Side-chain substitutions in a minibinder against Mbur_0968

The starting design was an 83-residue minibinder, modelled with its first and third helices lying against the strands and adjoining loops of the UPF0212 protein Mbur_0968 from Methanococcoides burtonii. Every structure and binding effect described here was computed rather than measured.

Target sequence: MTNYHVTLEAAWLVRDVETADDAIGVAISEAGKRLNPKKLDFVEVDVGTTYCPACSEPFGSVFIAANTALVGLVLEMKVFDAESDEHASRIAKSVIGKALTDVPLNVVDVEEFD

Starting binder: PPHLINVNWVKVVWGVIRLLHKLQVLKERRASEETLEKVLGAIQSLLDTAKNARAKNQEEKQAVIDLLEELVEEAKKQIRARQ

Folding the sequences together gives this model.
Amino acid sequence: MTNYHVTLEAAWLVRDVETADDAIGVAISEAGKRLNPKKLDFVEVDVGTTYCPACSEPFGSVFIAANTALVGLVLEMKVFDAESDEHASRIAKSVIGKALTDVPLNVVDVEEFD
Amino acid sequence: PPHLINVNWVKVVWGVIRLLHKLQVLKERRASEETLEKVLGAIQSLLDTAKNARAKNQEEKQAVIDLLEELVEEAKKQIRARQ
């Protein structure tokens, strides 16, 4: 059995914000508020970084129009004593998915540590 | 269509964010009509996918569709500016 660091991406809709920075803050806060009651405060949440298909430069995964924003969040957690990377992926998706019901989630990276 | 399809909705939303950024960059760089036509095709394909996709969050789905429709119109505007 091995320990794994699992990275997930999420899709978040934020209403009633005027700026991308506010949308990012609201999305992170909303995710944290759903994770904390489940004692998942060890799950790290941040805005995702993605790359422009035209120029290859990195940018924060956020877009805002008319006070509504789409935010790409990255969630990271450690899974201890898993049987495989596939097992670690299923554990992380299940644990986070139970806290973030109806939030689209996708596992994008699984790495052994220690 | 009478049936919705299963898609990776996270990839759809992150793809929309990237396409919005791409069009802004191509607009600023005054990309050719040919390049903008290819981008318009990609946007229309993603719009089609979003309209037919099964989504957990219907409010999010509608927001994505609305943004993609605005993106189609902006791409068309940029193409007309080159004609």
């Amino acid at each position: 059995m091995t320990n794994y660091h699992v990275t997930l991406e999420a899709a978040w809709l934020v209403r009633d914000v005027e700026t991308a920075d506010d949308a990012i803050g609201v999305a992170i806060s909303e995710a944290g508020k759903r994770l904390n009651p489940k004692k998942l405060d060890f799950v790290e949440v941040d805005v995702g970084t993605t790359y422009c298909p035209a120029c290859s430069e990195p940018f924060g995964s956020v877009f805002i129009a008319a006070n509504t924003a789409l935010v790409g969040l990255v969630l990271e957690m450690k899974v201890f004593d898993a049987e495989s990377d596939e097992h670690a992926s299923r554990i992380a998706k299940s644990v986070i998915g139970k806290a973030l019901t109806d939030v689209p989630l996708n596992v994008v990276d699984v790495e052994e540590f220690d | 269509p009478p049936h919705l399809i299963n898609v990776n909705w996270v990839k759809v939303v992150w793809g929309v964010i990237r396409l919005l950024h791409k069009l802004q960059v191509l607009k600023e760089r005054r990309a050719s009509e040919e390049t903008l036509e290819k981008v318009l095709g990609a946007i229309q394909s993603l719009l089609d996918t979003a309209k037919n996709a099964r989504a957990k969050n219907q409010e999010e789905k509608q927001a994505v569709i609305d943004l993609l429709e605005e993106l189609v119109e902006e791409a068309k505007k940029q193409i007309r500016a080159r004609q």

Along helix 1, binder Val10 sat against target Pro104 to Asn106, and Ile17 lay near target Phe59. Helix 3 covered target Leu13 and Leu70. Each trial altered the parent sequence, meaning the best design up to that point. Residues belong to the binder unless marked as the target's.

Trial 1 combined p.Trp14Phe and p.Glu74Arg. Trp14 had covered a patch around target Glu9, Thr50 and Gly72 and hydrogen-bonded to the target Ala10 backbone, while Glu74 had no steady partner. Predicted affinity decreased. Phe14 covered less and lost that bond, a cost that Arg74, only grazing target Ala65, may not have offset.

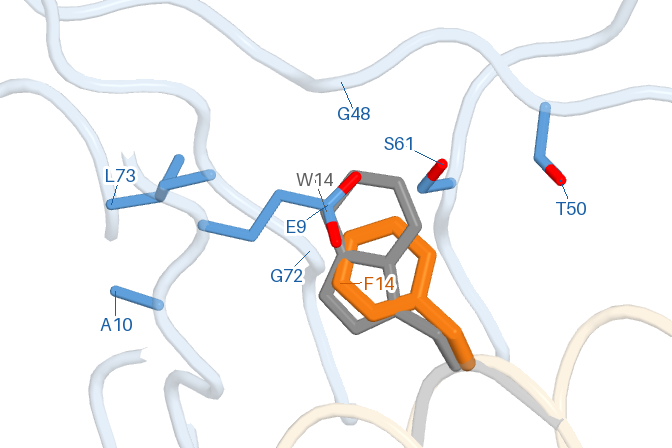
The p.Trp14Phe site, with the old side chain gray, the new one orange, and target residues including Glu9, Ala10 and Gly72 blue. In every panel, a dashed line is a polar contact in that particular model; the text follows the consensus of the predictions, so the two can differ.

Trial 2 paired p.Val10Glu with p.Lys22Met. Val10 had nestled among target Glu9, Pro104 and Leu105, and Lys22 against target Pro53 and Ala54. The variant ranked far lower and could not be placed reliably. A carboxylate in a partly nonpolar site beside target Glu9 was a plausible cause.

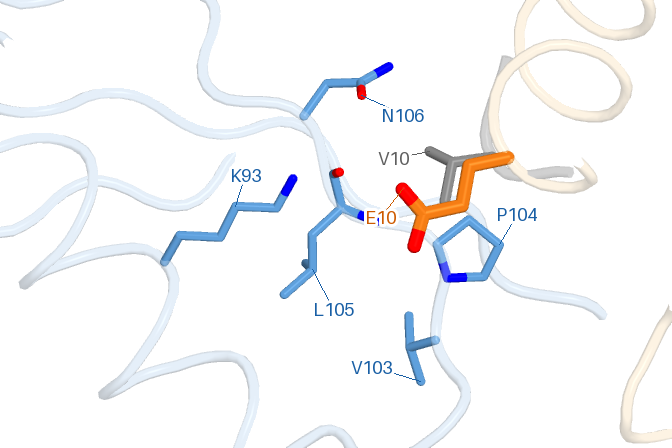
The p.Val10Glu site with target Lys93, Pro104 and Leu105, the old binder overlaid on the new pose.

Trial 3 made p.Trp14Phe and p.Leu20Ala, replacing the indole over target Glu9 and a leucine on target Phe63. It came out ahead in the prediction and became the parent sequence. Ala20 still touched target Phe63, and Val16 now reached target Phe63 and Leu70. Since Phe14 also appeared in trial 1, the smaller residue 20 seemed the likelier help, perhaps letting the helix settle closer.

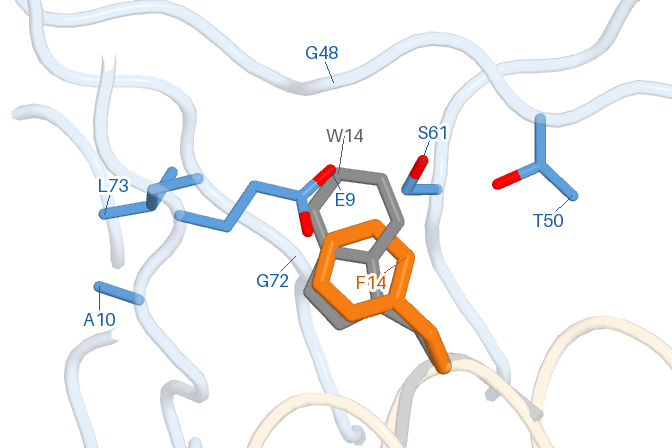
The p.Trp14Phe substitution beside target Glu9, Ser61 and Gly72.

Trial 4 introduced p.His21Trp and p.Arg29Tyr. His21 had rested on target Cys52 and Phe59, while Arg29 skimmed target Ala54 and Cys55. Predicted affinity decreased sharply. Trp21 hydrogen-bonded to the backbone of target Gly60 and Val62, but Ile17, Arg18 and Val25 all lost packing, suggesting that the larger ring displaced its neighbours.

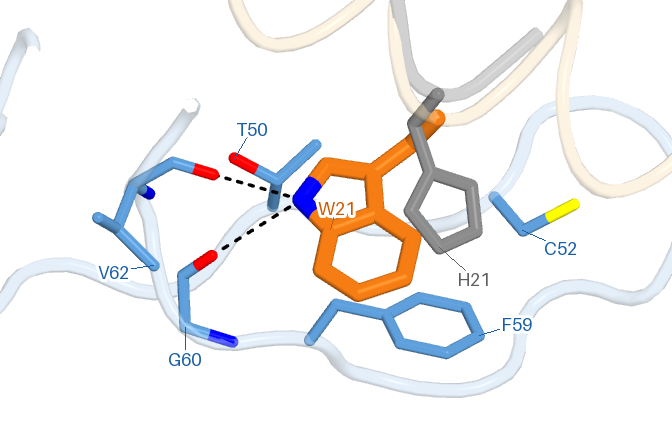
The p.His21Trp substitution among target Cys52, Phe59, Gly60 and Val62.

Trial 5 combined p.Phe14His, p.Ile17Asn and p.Lys22Tyr. Phe14 had touched target Glu9 and Gly72, Ile17 target Phe59, Ser61 and Val62, and Lys22 target Pro53. This design ranked lower. His14 and Asn17 both hydrogen-bonded to target Ser61, among other partners, but those bonds probably did not repay the cost of stripping water from polar groups.

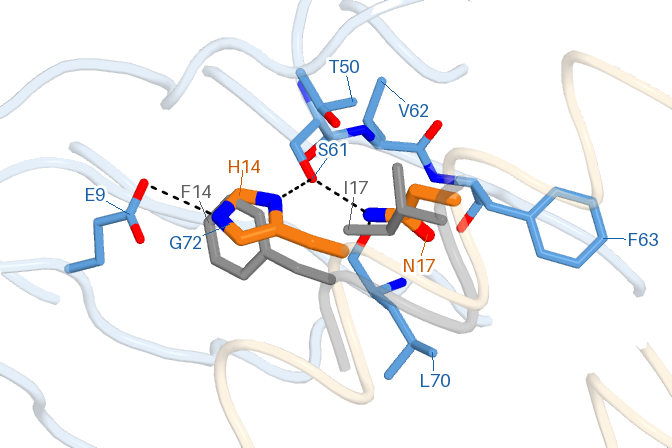
The p.Ile17Asn and p.Phe14His substitutions with target Glu9, Ser61 and Phe63.

Trial 6 made p.Trp9Asp, p.Ala20Tyr and p.Glu59Tyr. Trp9 had lain on target Pro104 and Ala20 on target Phe63, while Glu59 formed a salt bridge with target Arg15. The variant came out far behind in the prediction. Those partners remained, but Tyr59 offered a hydrogen bond in place of the charge pair. Less nonpolar surface at position 9 and crowding at 20 may also have mattered.

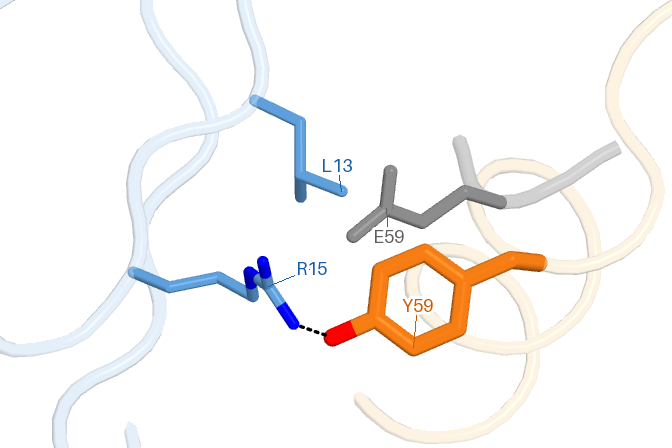
The p.Glu59Tyr substitution beside target Leu13 and Arg15.

Trial 7 brought together p.Val10Arg, p.Ile17Ser and p.Asn57Arg. Val10 and Ile17 had packed around target Leu105 and Val62, respectively, and Asn57 had hydrogen-bonded to the target Asp102 backbone. Predicted affinity decreased greatly, and no dependable pose emerged. Removing two central hydrophobic side chains probably undermined helix 1's footing.

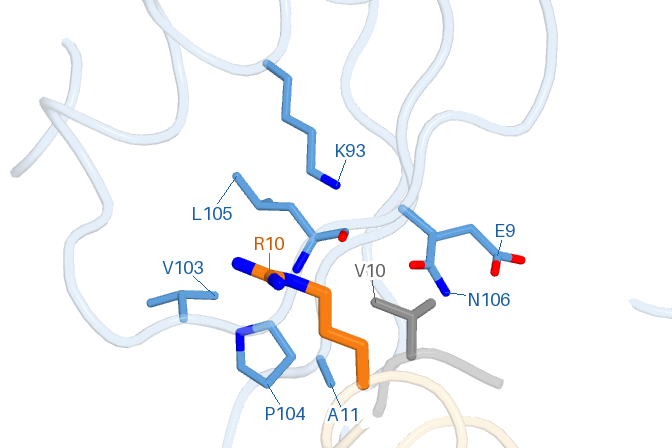
The p.Val10Arg site with target Glu9, Pro104 and Asn106.

Trial 8 tested p.Arg18Gly, p.Arg29Met and p.Leu67Trp. Arg18 had lain across target Thr50 and Pro53, Arg29 at the interface's edge, and Leu67 on target Phe63, Ala65 and Leu70. The design ranked far lower, with its placement uncertain. Glycine may have loosened helix 1, or tryptophan may have overfilled its space.

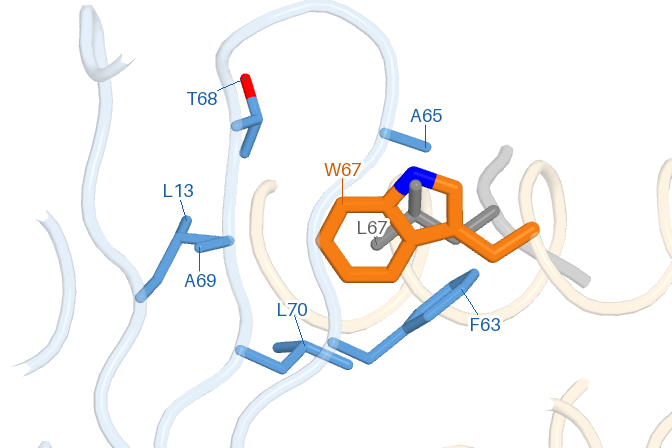
The p.Leu67Trp site with target Phe63, Ala65 and Leu70.

Trial 9 comprised p.Ala20Ile, p.Arg29Trp and p.Glu60Leu. Ala20 had met target Phe63, Arg29 had brushed target Ala54 and Cys55, and Glu60 had touched target Leu13 and Pro104. Together, the changes were expected to reduce affinity. Trp29 gained packing, but Leu60 left target Leu13 and Val16 lost target Phe63 and Leu70, consistent with a larger residue 20 propping the helix away.

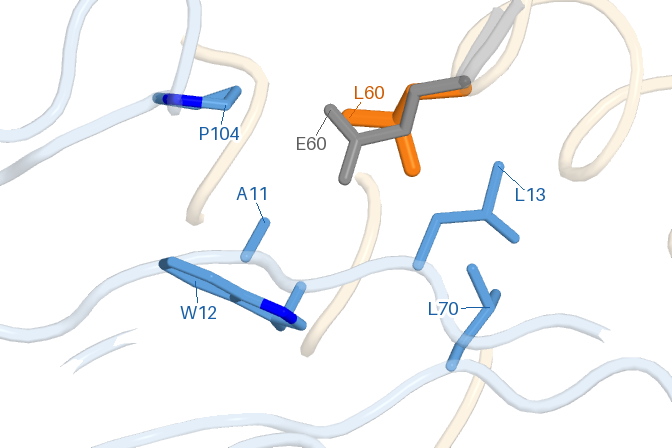
The p.Glu60Leu substitution near target Leu13 and Pro104.

Trial 10 applied p.Glu59Ile, p.Glu60Val and p.Ala63Ile to residues that had all touched target Leu13. Predicted affinity was essentially unchanged, and the parent sequence stayed. Ile63 reached target Thr68 while the salt bridge to target Arg15 disappeared, so gains and losses may have cancelled.

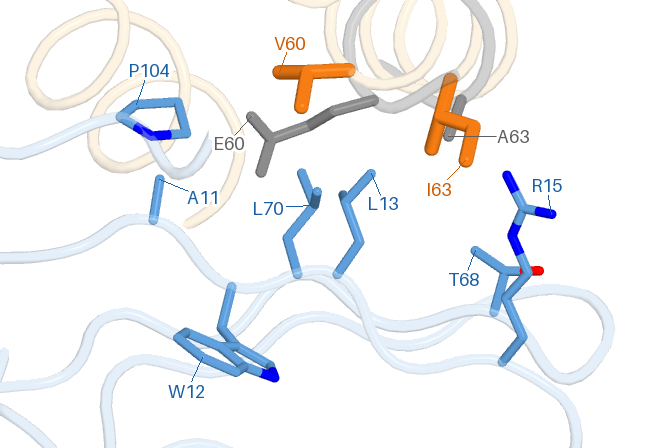
The p.Glu60Val and p.Ala63Ile substitutions with target Leu13, Thr68 and Pro104.

Trial 11 paired p.Ala20Gly with p.Leu67Ser. Both old residues had contacted target Phe63, and Leu67 also target Ala65 and Leu70. Predicted affinity increased, and both substitutions entered the parent sequence. Gly20 scarcely met target Phe63, Ser67 kept contact with it, and Ile17 gained target Thr50. Extra room around the target's aromatic ring was a possible explanation.

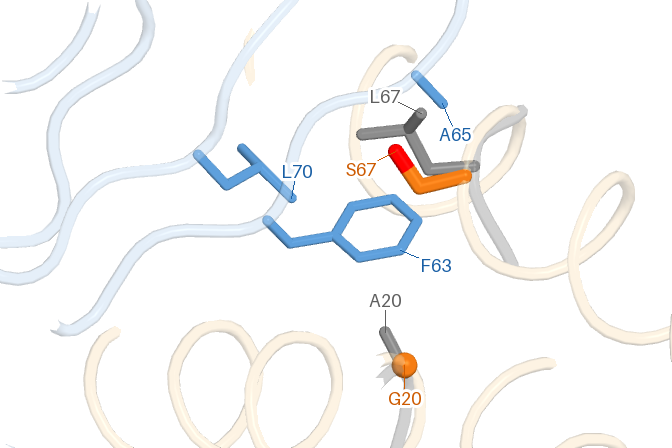
The p.Leu67Ser and p.Ala20Gly substitutions around target Phe63, Ala65 and Leu70.

Trial 12 introduced p.Val10Arg, p.Val13Ile and p.Lys22Leu. Val10 had occupied its site by target Leu105, Val13 had touched target Ala11, and Lys22 target Pro53. The variant came out far behind in the prediction. Arg10 formed a salt bridge with target Glu9, yet Asn8 lost its hydrogen bond to target Asn106 and Trp9 left target Pro104. Arginine was perhaps too long for this site.

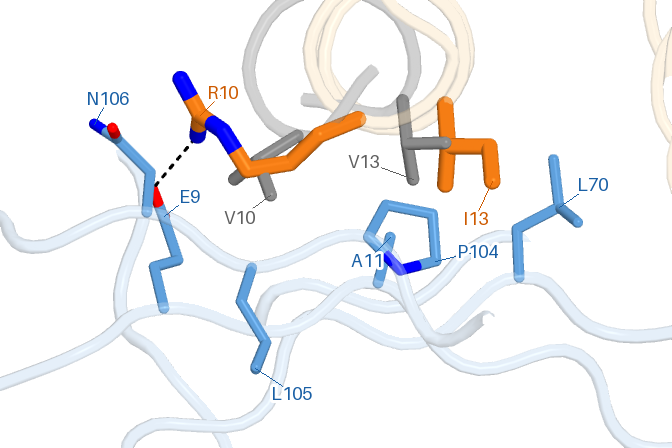
The p.Val10Arg and p.Val13Ile substitutions with target Glu9, Ala11 and Pro104.

Trial 13 made p.Arg18Lys and p.Lys22Tyr, where both old residues had leaned on target Pro53. It ranked about level with the parent sequence, which was retained. Lys18 preserved the packing on target Thr50 and Pro53, probably because it resembles arginine in shape and charge. Tyr22 added target Ala54 without evident benefit.

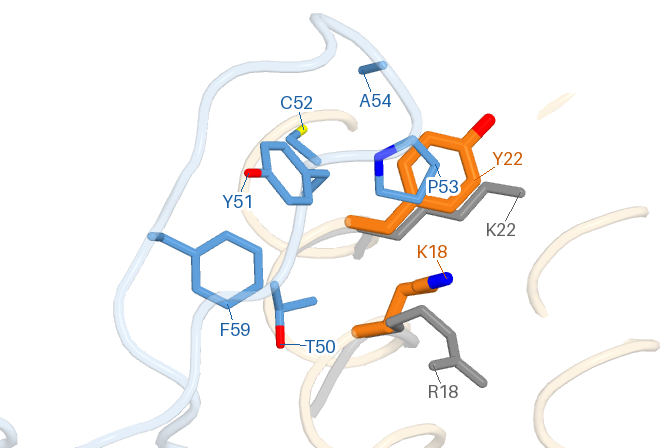
The p.Arg18Lys and p.Lys22Tyr substitutions beside target Thr50, Pro53 and Ala54.

Trial 14 combined p.Asn8Leu and p.Phe14Gln. Asn8 had hydrogen-bonded to target Asn106, and Phe14 had covered target Glu9, Ser61 and Gly72. The pair was expected to reduce affinity. Leu8 found no lasting partner, and Gln14's hydrogen bond to target Ser61 seemed a poor exchange for aromatic packing.

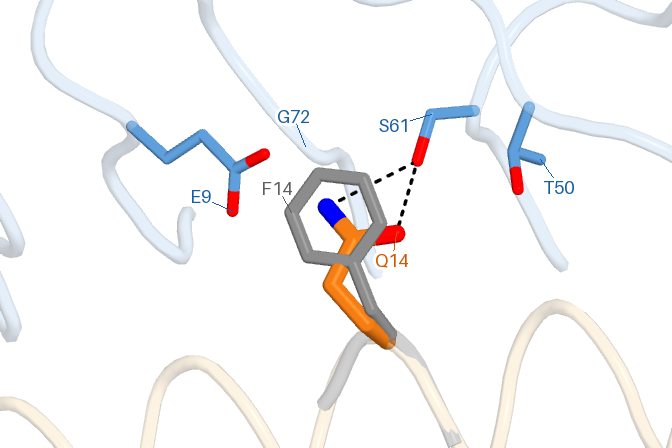
The p.Phe14Gln substitution over target Glu9, Ser61 and Gly72.

Trial 15 tested p.Val16Glu, p.Ile17His and p.Ser67Tyr. Val16 and Ser67 had shared target Phe63, while Ile17 lay among target Thr50, Phe59, Ser61 and Val62. The design ranked far lower and gave no trustworthy pose. Added charge, polarity and bulk probably fitted this largely hydrophobic centre poorly.

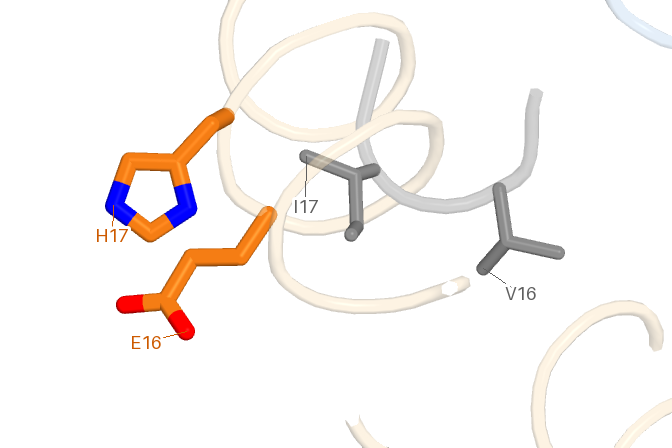
The p.Ile17His and p.Val16Glu sites, with the old binder overlaid on the new pose and no target residue near enough to draw.

Trial 16 paired p.Phe14Thr with p.Arg18Phe. Phe14 had lain over target Glu9, Ser61 and Gly72, and Arg18 along target Thr50 and Pro53. Predicted affinity decreased steeply. Thr14 hardly reached the target and Phe18 kept only target Pro53, suggesting that too much of the strand surface was left uncovered.

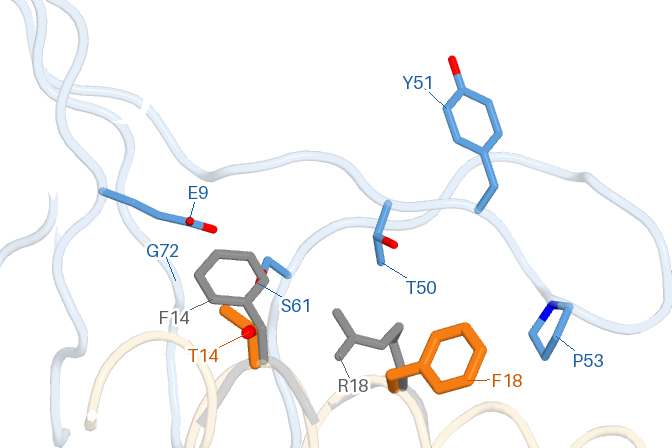
The p.Phe14Thr and p.Arg18Phe substitutions with target Glu9, Thr50, Pro53 and Ser61.

Trial 17 combined p.Lys22Gly, p.Glu70Ile and p.Glu74Arg. Lys22 had rested on target Pro53, Glu70 had grazed target Ala65 and Ala66, and Glu74 had no regular contact. The variant came out slightly ahead in the prediction and was kept. Gly22 and Arg74 made only glancing contact, but Ile70 packed against target Ala65, Ile17 reached target Phe63, and Arg18 hydrogen-bonded to target Thr50. Any of these could have supplied the small gain.

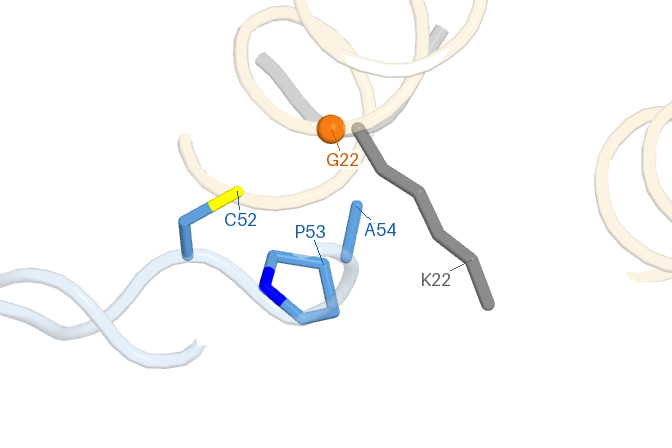
The p.Lys22Gly substitution beside target Cys52, Pro53 and Ala54.

The trial 17 design was the best overall and ranked far higher than the start, with a confidently predicted interface. It carried p.Trp14Phe, p.Leu20Gly, p.Lys22Gly, p.Leu67Ser, p.Glu70Ile and p.Glu74Arg.

Final binder: PPHLINVNWVKVVFGVIRLGHGLQVLKERRASEETLEKVLGAIQSLLDTAKNARAKNQEEKQAVIDSLEILVERAKKQIRARQ

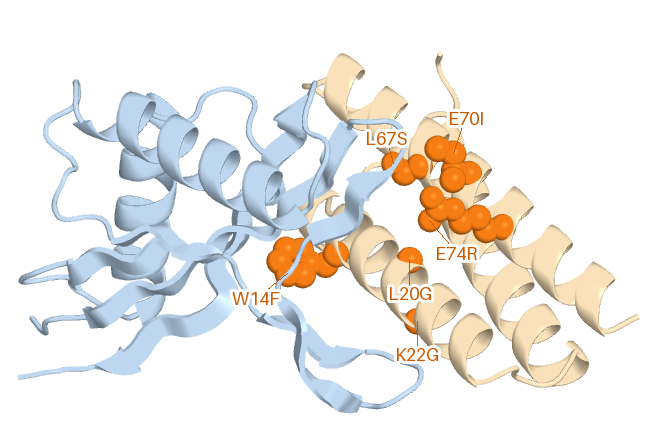
The whole final complex, with the target pale blue, the binder pale orange, and side chains that differ from the start as orange spheres.

Because substitutions always came in groups, preferences at single positions remained inferences. The predictions favored a hydrophobic face on helix 1: a compact Val10 by target Pro104 and Leu105, an aromatic Phe14 over target Glu9 and Gly72, and aliphatic Val16 and Ile17 around target Phe63. They also favored small residues at positions 20 and 67, flanking that same target ring. Around this core, they favored keeping Trp9, His21, a long basic residue at 18 along target Thr50 and Pro53, and helix 3 packing on target Leu13, with either Glu59's salt bridge or a more hydrophobic set at 59, 60 and 63. They disfavored charge at 10 or 16, polar replacements at 14 or 17, and added bulk at 20, 21 or 67, even where new hydrogen bonds or a salt bridge appeared.